# Substitutions in a nanobody against an MXAN-0049 immunity protein

The starting design was a 123-residue nanobody (VHH) set against a loop-rich surface of its target, an Immunity MXAN-0049 protein domain-containing protein from Bacteroidota.

Target sequence: MNYFLTIKHKSNYPLKYGLQNKVNGSWLGVGRFVKENTDSVLIYEDAANSKVSYEDLIRQDVIETVGGGLLISERFKDLITAHFKSDVQMLSTAFTYQGILNSSYVALNVFNKVECYDLDKSAYTKHPVDNSLKFTQTVLQTTPLEEYGFEYNVVRSQEDNKIVVSELFKSLVEAAKINGVGFKK

Starting nanobody: EVQLVESGGGLVKPGGSLRLSCAASGFTLGDYFMAWFRQAPGKEREFVSAINPNGRTSYADSVKGRFTISRDNAKNSLYLQMNSLRAEDTAVYYCAAKDKSKTGGYRGSFDVWGQGTLVTVSS

Folding the sequences together gives this model.
Amino acid sequence: MNYFLTIKHKSNYPLKYGLQNKVNGSWLGVGRFVKENTDSVLIYEDAANSKVSYEDLIRQDVIETVGGGLLISERFKDLITAHFKSDVQMLSTAFTYQGILNSSYVALNVFNKVECYDLDKSAYTKHPVDNSLKFTQTVLQTTPLEEYGFEYNVVRSQEDNKIVVSELFKSLVEAAKINGVGFKK
Amino acid sequence: EVQLVESGGGLVKPGGSLRLSCAASGFTLGDYFMAWFRQAPGKEREFVSAINPNGRTSYADSVKGRFTISRDNAKNSLYLQMNSLRAEDTAVYYCAAKDKSKTGGYRGSFDVWGQGTLVTVSS
């Protein structure tokens, strides 16, 4: 059984990706593997959008960003490192929020793309030029997330770039009480 | 223009070895999901081996332990070392690249294909 990963925390985008970074922030949003400049610390800045206090922000295990994908807490990073290290890329970061520096979060890059939908049971239209799909009803495949002998627990859907996770990923994340995420069929 | 060009095919006896090369131009090979496929006469194309951008490798059961996929990012090239070759390994071998930054229908097809190189294993 597979699930969409949803983000539950609504902190109104407290952080934005810094213009000084050499890595293109859009790659973290679309799931492109970052090979060059991996020793660089990615800088995020206060987006001046959020009323969340610094203390409440750092209690979140997931922080949505403007232009730089998702940041995850040290404890969520540790869970992924223990069980799903080969499925994702995690990049070092630093941010300043309300004048306070933090460097304990990492940027999560989900870069493996796998066909995830049962297209026979889903309802969609296909764009005639680029073959992209616009779904009105989605049904996930119940088979393992895999392609060409690789098995994954967290991927982006090849069909529309949604983050899709396995039952094992869901179970471990829930058992560890990681906050700010949900799971949807 | 993006291209993949295979080389290194030829005639080899059973039990022999051969190394295939695939040179990429117009893109950075190390950023892509790269794979080898093969097609024997009268048969459907089949998966042989793949390598992810993070360096993980995968093999079809029929070649596991005999074939090794690798890449050299400095030369922008993909390789397939084939050892302990058998008659059933006779096929045209193709390299292919999949751009993981794009979304596409459920087909999930590879975006770039080489023209192929023939490997013949014959006593």

All structures and effects on binding were computed predictions, and none was measured. Residues are numbered sequentially along each chain, not by an antibody scheme.

The binder gathered around two aromatic target residues. Its Phe33, Phe37, Phe47 and Phe110 surrounded Tyr148, while its Phe33, Ala50, Asn52, Arg56 and Ser58 lay against Phe150. Salt bridges joined binder Asp31 to target Arg32, binder Arg56 to target Asp87, and binder Lys98 and Lys100 to target Glu147. The CDR3 backbone hydrogen-bonded to the target's Lys113, Glu115 and Gln158.

## Trial 1: K100L

K100L, in CDR3, ranked higher than the start and became the running best. The lysine had paired with target Glu147 and held target Lys113 through packing and hydrogen bonds. In a shifted pose, leucine lay against the target's Phe33 and Phe111 and made a backbone hydrogen bond with the former, while binder Asp31 and Tyr32 met target Lys35. A nonpolar side chain plausibly suited those rings, although the wider rearrangement may also have mattered.

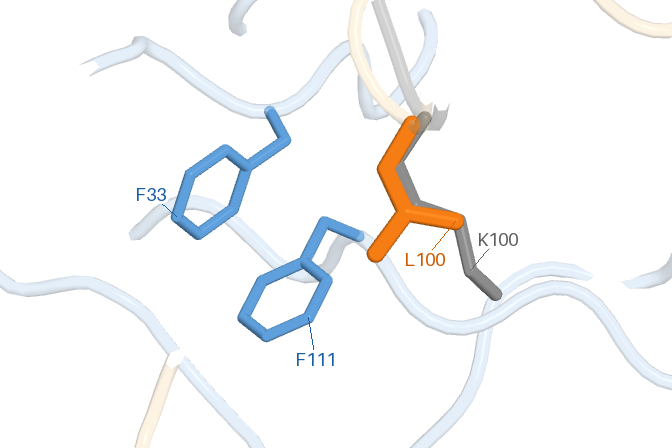
K100L beside target Phe33 and Phe111, with the old binder laid onto the new pose, the old side chain gray, the new one orange and target residues blue. Each close-up shows one of several predicted models, with close polar atoms joined by dashes; the text goes by what most predictions agree on, which may be fewer bonds.

## Trial 2: A50M

The CDR2 substitution A50M ranked far worse than the running best, so Ala50 stayed. Alanine's methyl group had rested against target Phe150, and with methionine the binder could not be placed reliably. There was probably too little room for the longer side chain, though no dependable contacts were available to confirm this.

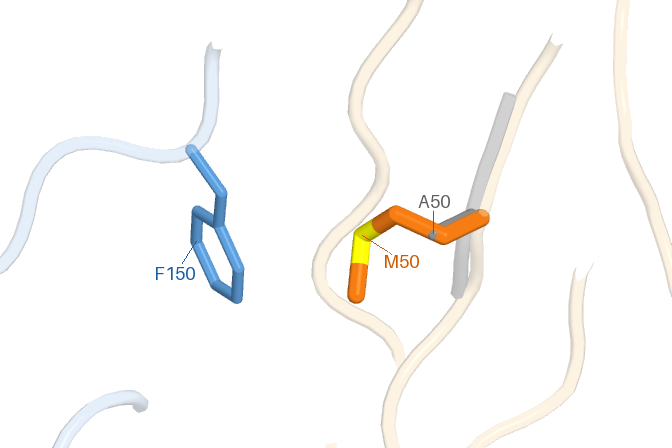
A50M beside target Phe150.

## Trial 3: K98R

K98R, in CDR3, was predicted to be harmless but no improvement, and was not kept. Lys98 only grazed target Glu147 in the running best, whereas arginine formed a salt bridge with it. Arginine's reach and charge suit a carboxylate, yet the added pairing did not move the ranking.

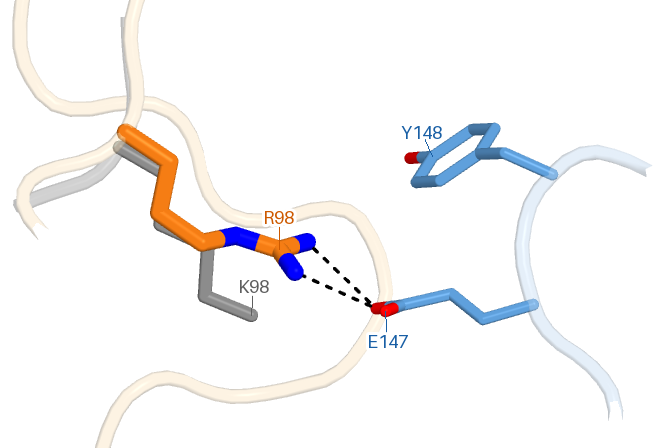
K98R with target Glu147 and Tyr148.

## Trial 4: D99L

The ranking held about level with D99L in CDR3, and Asp99 was retained. Aspartate had formed a salt bridge with target Lys35, while leucine found no lasting partner. The pose moved, parting binder Tyr32 from that lysine but restoring contacts such as the bridge from binder Asp31 to target Arg32. Gains and losses may have cancelled.

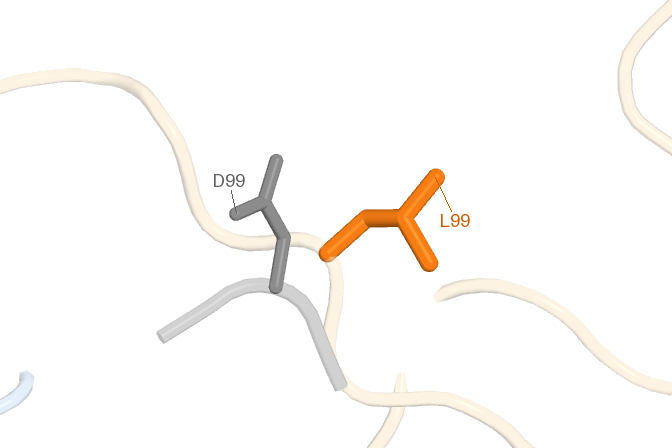
D99L, with the old binder overlaid on the new pose.

## Trial 5: R56A

R56A, in CDR2, was predicted to diminish binding and was set aside. Arginine had lain against the target's Ser86 and Phe150, paired with its Asp87 and hydrogen-bonded to its Glu151 backbone. Alanine kept only glancing contact with Ser86 and Phe150. The position appeared to use both arginine's long stem and its charged tip.

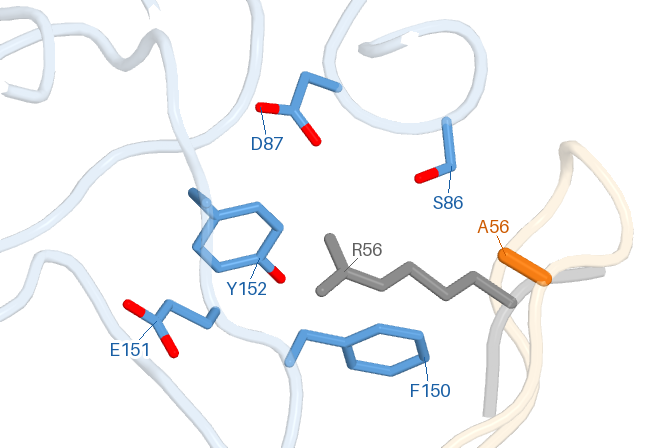
R56A among target Ser86, Asp87, Phe150, Glu151 and Tyr152.

## Trial 6: G104N

G104N, in CDR3, ranked about the same as the running best and was not adopted. Glycine and asparagine alike only skimmed target Lys113 and Gln158. Binder Asn54 lost its packing with target Ser86, and binder Gly105 its backbone hydrogen bond to Gln158, at no evident cost.

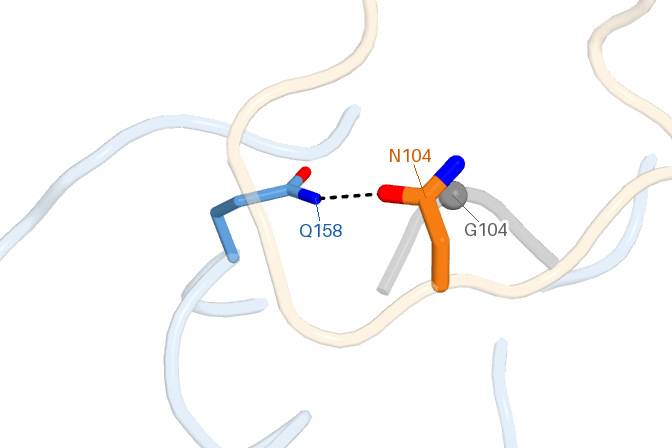
G104N near target Gln158.

## Trial 7: T57K

Predicted binding was essentially unchanged by T57K in CDR2, so threonine remained. Both residues only brushed target Phe150, and the new charge gained no partner. Unlike its neighbour Arg56, this side chain seemed peripheral to the interface.

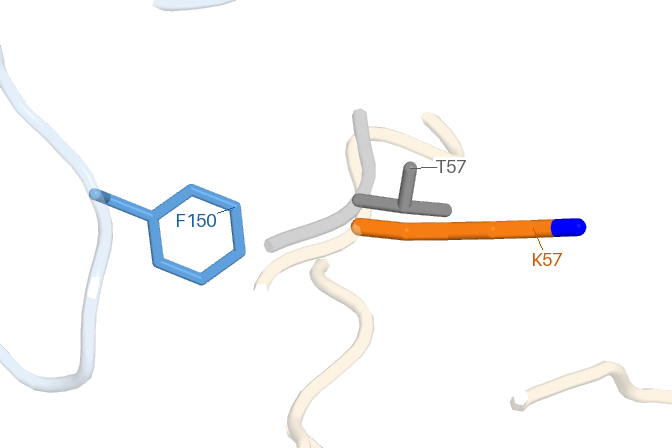
T57K near target Phe150.

## Trial 8: T103E

T103E, in CDR3, ranked neither higher nor lower and was not carried forward. Threonine had leaned against target Arg32, and glutamate did likewise. The opposite charges formed no salt bridge in the model, which may explain the lack of benefit.

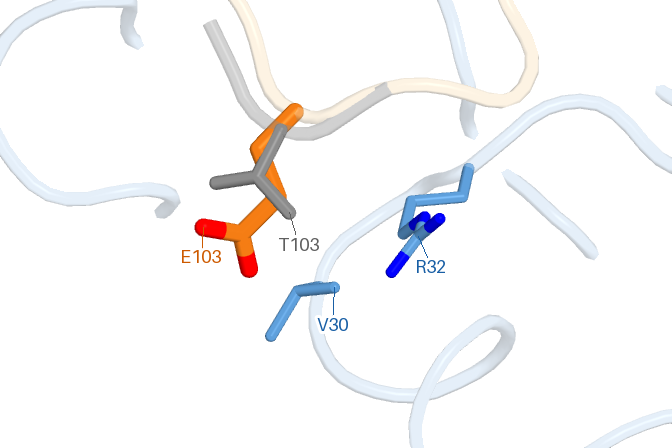
T103E with target Val30 and Arg32.

## Trial 9: Y32E+T57W

Combining Y32E in CDR1 with T57W in CDR2 was predicted to be harmful, and neither was kept. Tyr32 had packed against and hydrogen-bonded to target Lys35, but glutamate held no stable contact despite its complementary charge. Trp57, like threonine, hardly reached target Phe150. The pose shifted, breaking binder Asp99's bridge to Lys35 and binder Leu100's backbone bond to target Phe33. The direct loss lay at position 32, but neither substitution was isolated.

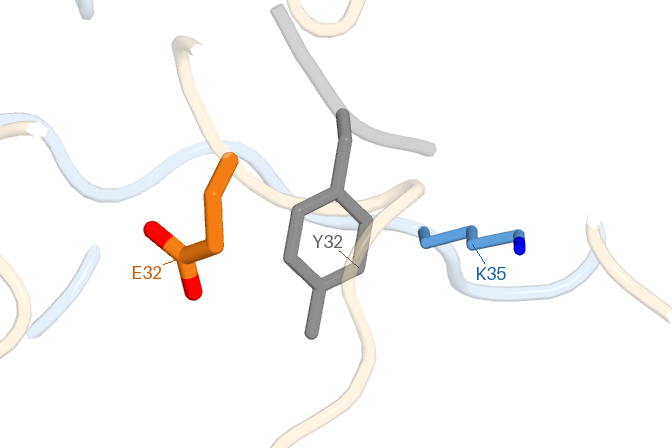
Y32E beside target Lys35.

## Trial 10: R107N

With R107N in CDR3, the design ranked level with the running best, which stood. Arginine had been at the edge of contact with target Glu115, Glu147, Tyr148 and Gln158, and asparagine stayed marginally near Gln158 alone. In this pose the arginine apparently had little to lose.

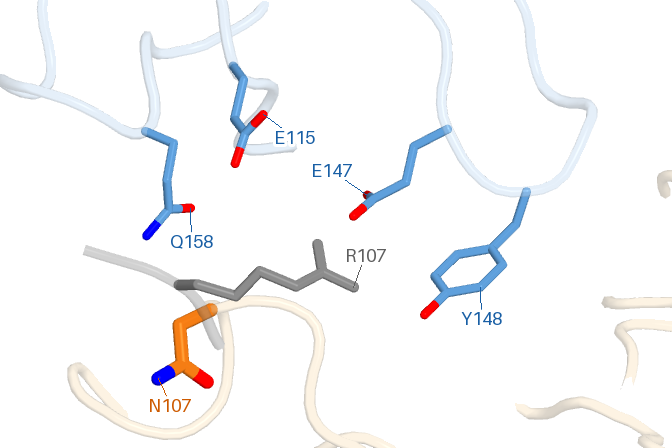
R107N with target Glu115, Glu147, Tyr148 and Gln158.

## Trial 11: K98R+G104R

The CDR3 pair K98R+G104R was predicted to boost binding, and both joined Leu100 in the running best. Arg98 turned a faint contact with target Glu147 into a salt bridge. Arg104 merely grazed target Gln158, where glycine had grazed both Gln158 and Lys113. Because K98R alone had been neutral, the gain presumably needed Arg104, by itself or with Arg98, but its sparse contacts did not show why.

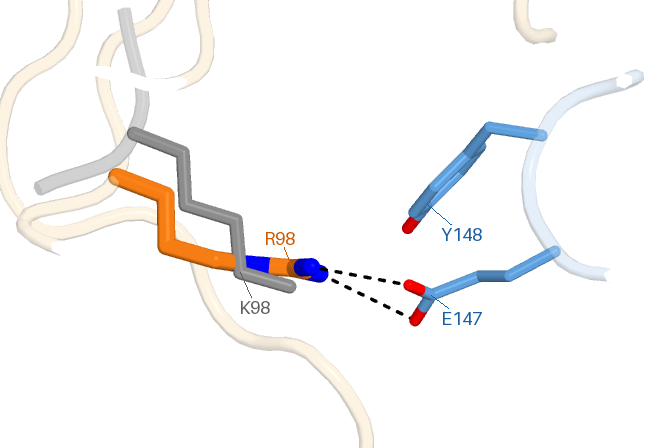
K98R beside target Glu147 and Tyr148.

## Trial 12: Y32G

Removing a CDR1 ring with Y32G was predicted to be harmless, without displacing the running best. By now Tyr32 scarcely reached target Lys35, and glycine made no persistent contact. As the pose shifted, binder Asp31 traded packing on Lys35 for a salt bridge with target Arg32 and left the like-charged target Glu36. That may have offset losses such as binder Arg56's bond to the target's Glu151 backbone.

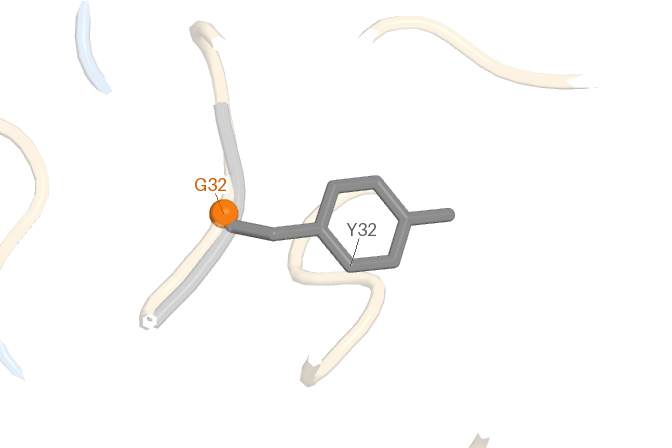
Y32G, with the old binder superimposed on the new pose.

## Trial 13: S101Y

S101Y, in CDR3, ranked lower and was dropped. Serine had nestled against target Trp27, with its backbone hydrogen-bonded to target Arg32. Tyrosine found no settled contact, and the altered pose lost binder Asp99's bridge to target Lys35 and binder Leu100's backbone bond to target Phe33. The ring was probably too bulky for serine's place.

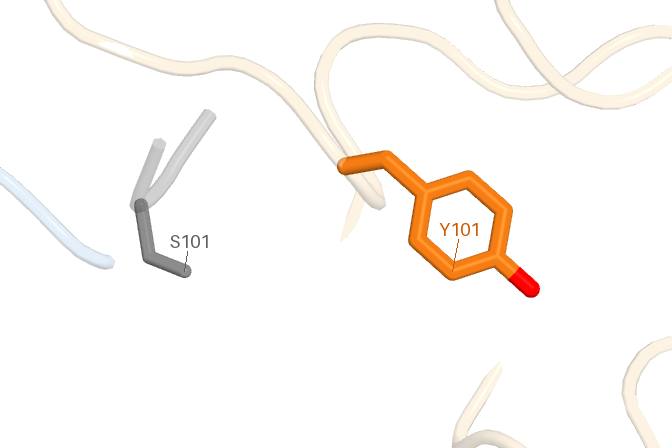
S101Y, with the old binder laid onto the new pose.

## Trial 14: Y32W+S101W

Tryptophans in CDR1 and CDR3, Y32W+S101W, ranked worse, leaving the running best unchanged. Trp32 lost tyrosine's faint contact with target Lys35. Trp101 gave up serine's contact with target Trp27, instead packing against target Val30 and Arg32 and bonding through its backbone to target Lys113. The pose moved, and binder Asp99 and Leu100 lost the same bonds as with S101Y. This suggested a cost of bulk at position 101, though Trp32 could have contributed.

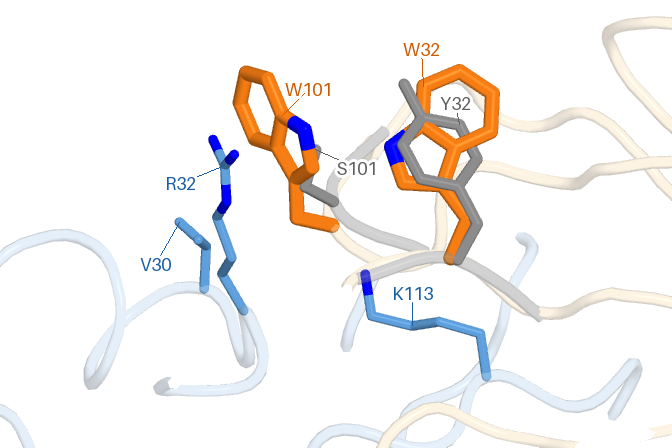
S101W and Y32W with target Val30, Arg32 and Lys113, the old binder overlaid on the new pose.

## Trial 15: D99P

D99P, in CDR3, was predicted to be harmful and was not retained. The salt bridge to target Lys35 disappeared, proline gained no stable contact, and the pose changed. Leucine had lost the same bridge without penalty in an earlier background, so proline's restricted backbone and missing amide hydrogen were likelier causes than the lost charge.

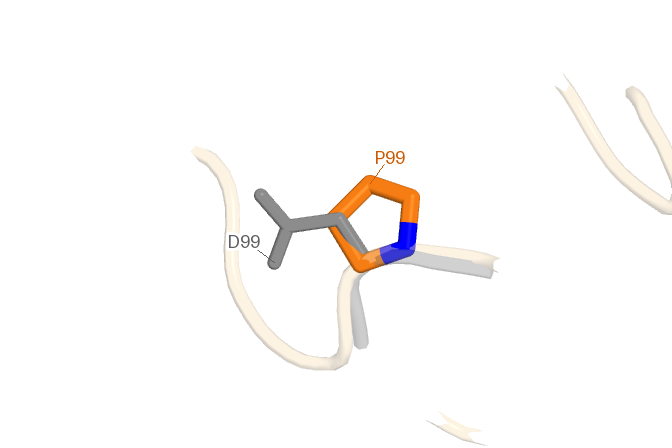
D99P, with the old binder superimposed on the new pose.

## Trial 16: N52L

N52L, in CDR2, ranked better and entered the running best. Asparagine had only skirted target Ser86 and Phe150, whereas leucine packed against Phe150 and Tyr152. A hydrophobic side chain of similar size likely suited these aromatic rings better than an amide did. The pose also shifted, bringing binder Asn54 against target Phe33 and Phe111. Binder Asp99's salt bridge and Leu100's backbone bond to target Phe33 were lost, so neither appeared indispensable.

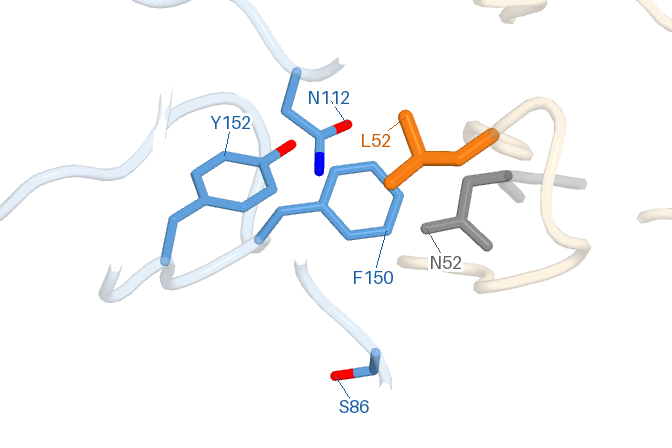
N52L among target Ser86, Asn112, Phe150 and Tyr152.

## Trial 17: R104G

Restoring the CDR3 glycine with R104G was predicted to diminish binding, so Arg104 stayed. In the Leu52 design, arginine lay against target Gln158 and shared a backbone hydrogen bond with it. Glycine only brushed target Lys113. Binder Leu100 regained its hold on target Phe33, while binder Asn54 lost that ring and target Phe111. This single substitution supported a contribution from Arg104, perhaps through packing or by steadying the loop.

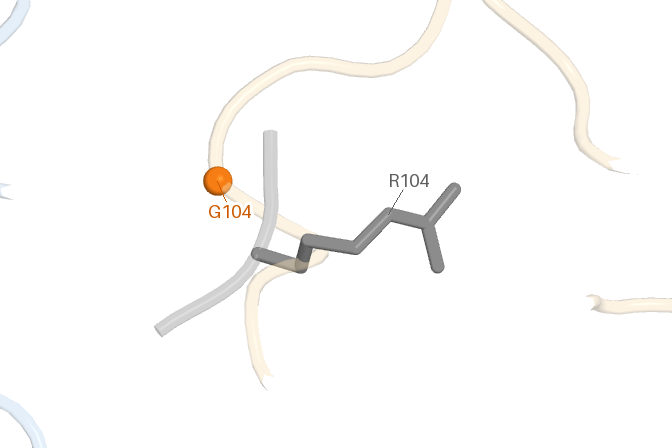
R104G, with the old binder laid onto the new pose.

## The final design: N52L+K98R+K100L+G104R

The design from trial 16 was the best overall and ranked far higher than the start. Its interface was predicted with moderate confidence.

Final nanobody: EVQLVESGGGLVKPGGSLRLSCAASGFTLGDYFMAWFRQAPGKEREFVSAILPNGRTSYADSVKGRFTISRDNAKNSLYLQMNSLRAEDTAVYYCAARDLSKTRGYRGSFDVWGQGTLVTVSS

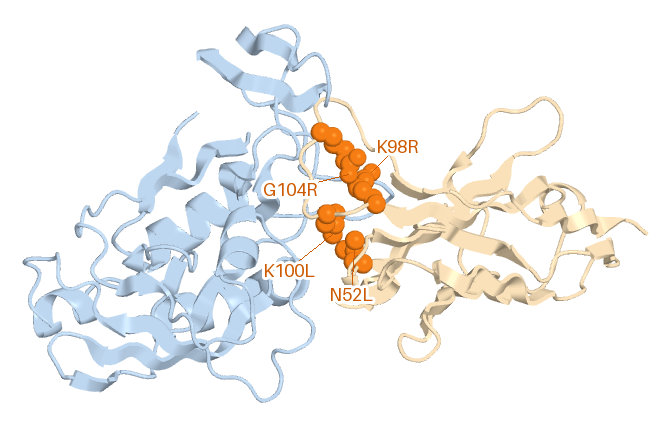
The whole final complex, with the target pale blue, the binder pale orange and side chains that differ from the start as orange spheres.

## What this target wants from a binder

The predictions favored a hydrophobic cradle for the target's Tyr148 and Phe150. Binder Phe33, Phe37, Phe47 and Phe110 supplied its aromatic walls, though they were never varied. Beside Phe150, the preferred binder residues were a small alanine at 50, a nonpolar leucine at 52, and an arginine at 56 long enough to pack and also reach target Asp87.

In CDR3, the predictions favored leucine over lysine at 100, although in the final pose it kept only a backbone hydrogen bond to target Lys113. They also favored a small serine at 101, near target Arg32, and arginine at 104, against target Gln158. Binder Arg98 complemented target Glu147 but brought no gain alone. Single substitutions at binder positions 32, 57, 103 and 107 were tolerated without benefit.

The changes to avoid, by these predictions, were added bulk at binder position 50 above all, followed by shortening Arg56, large aromatics at 101, proline at 99, a return to glycine at 104, and the pair Y32E+T57W.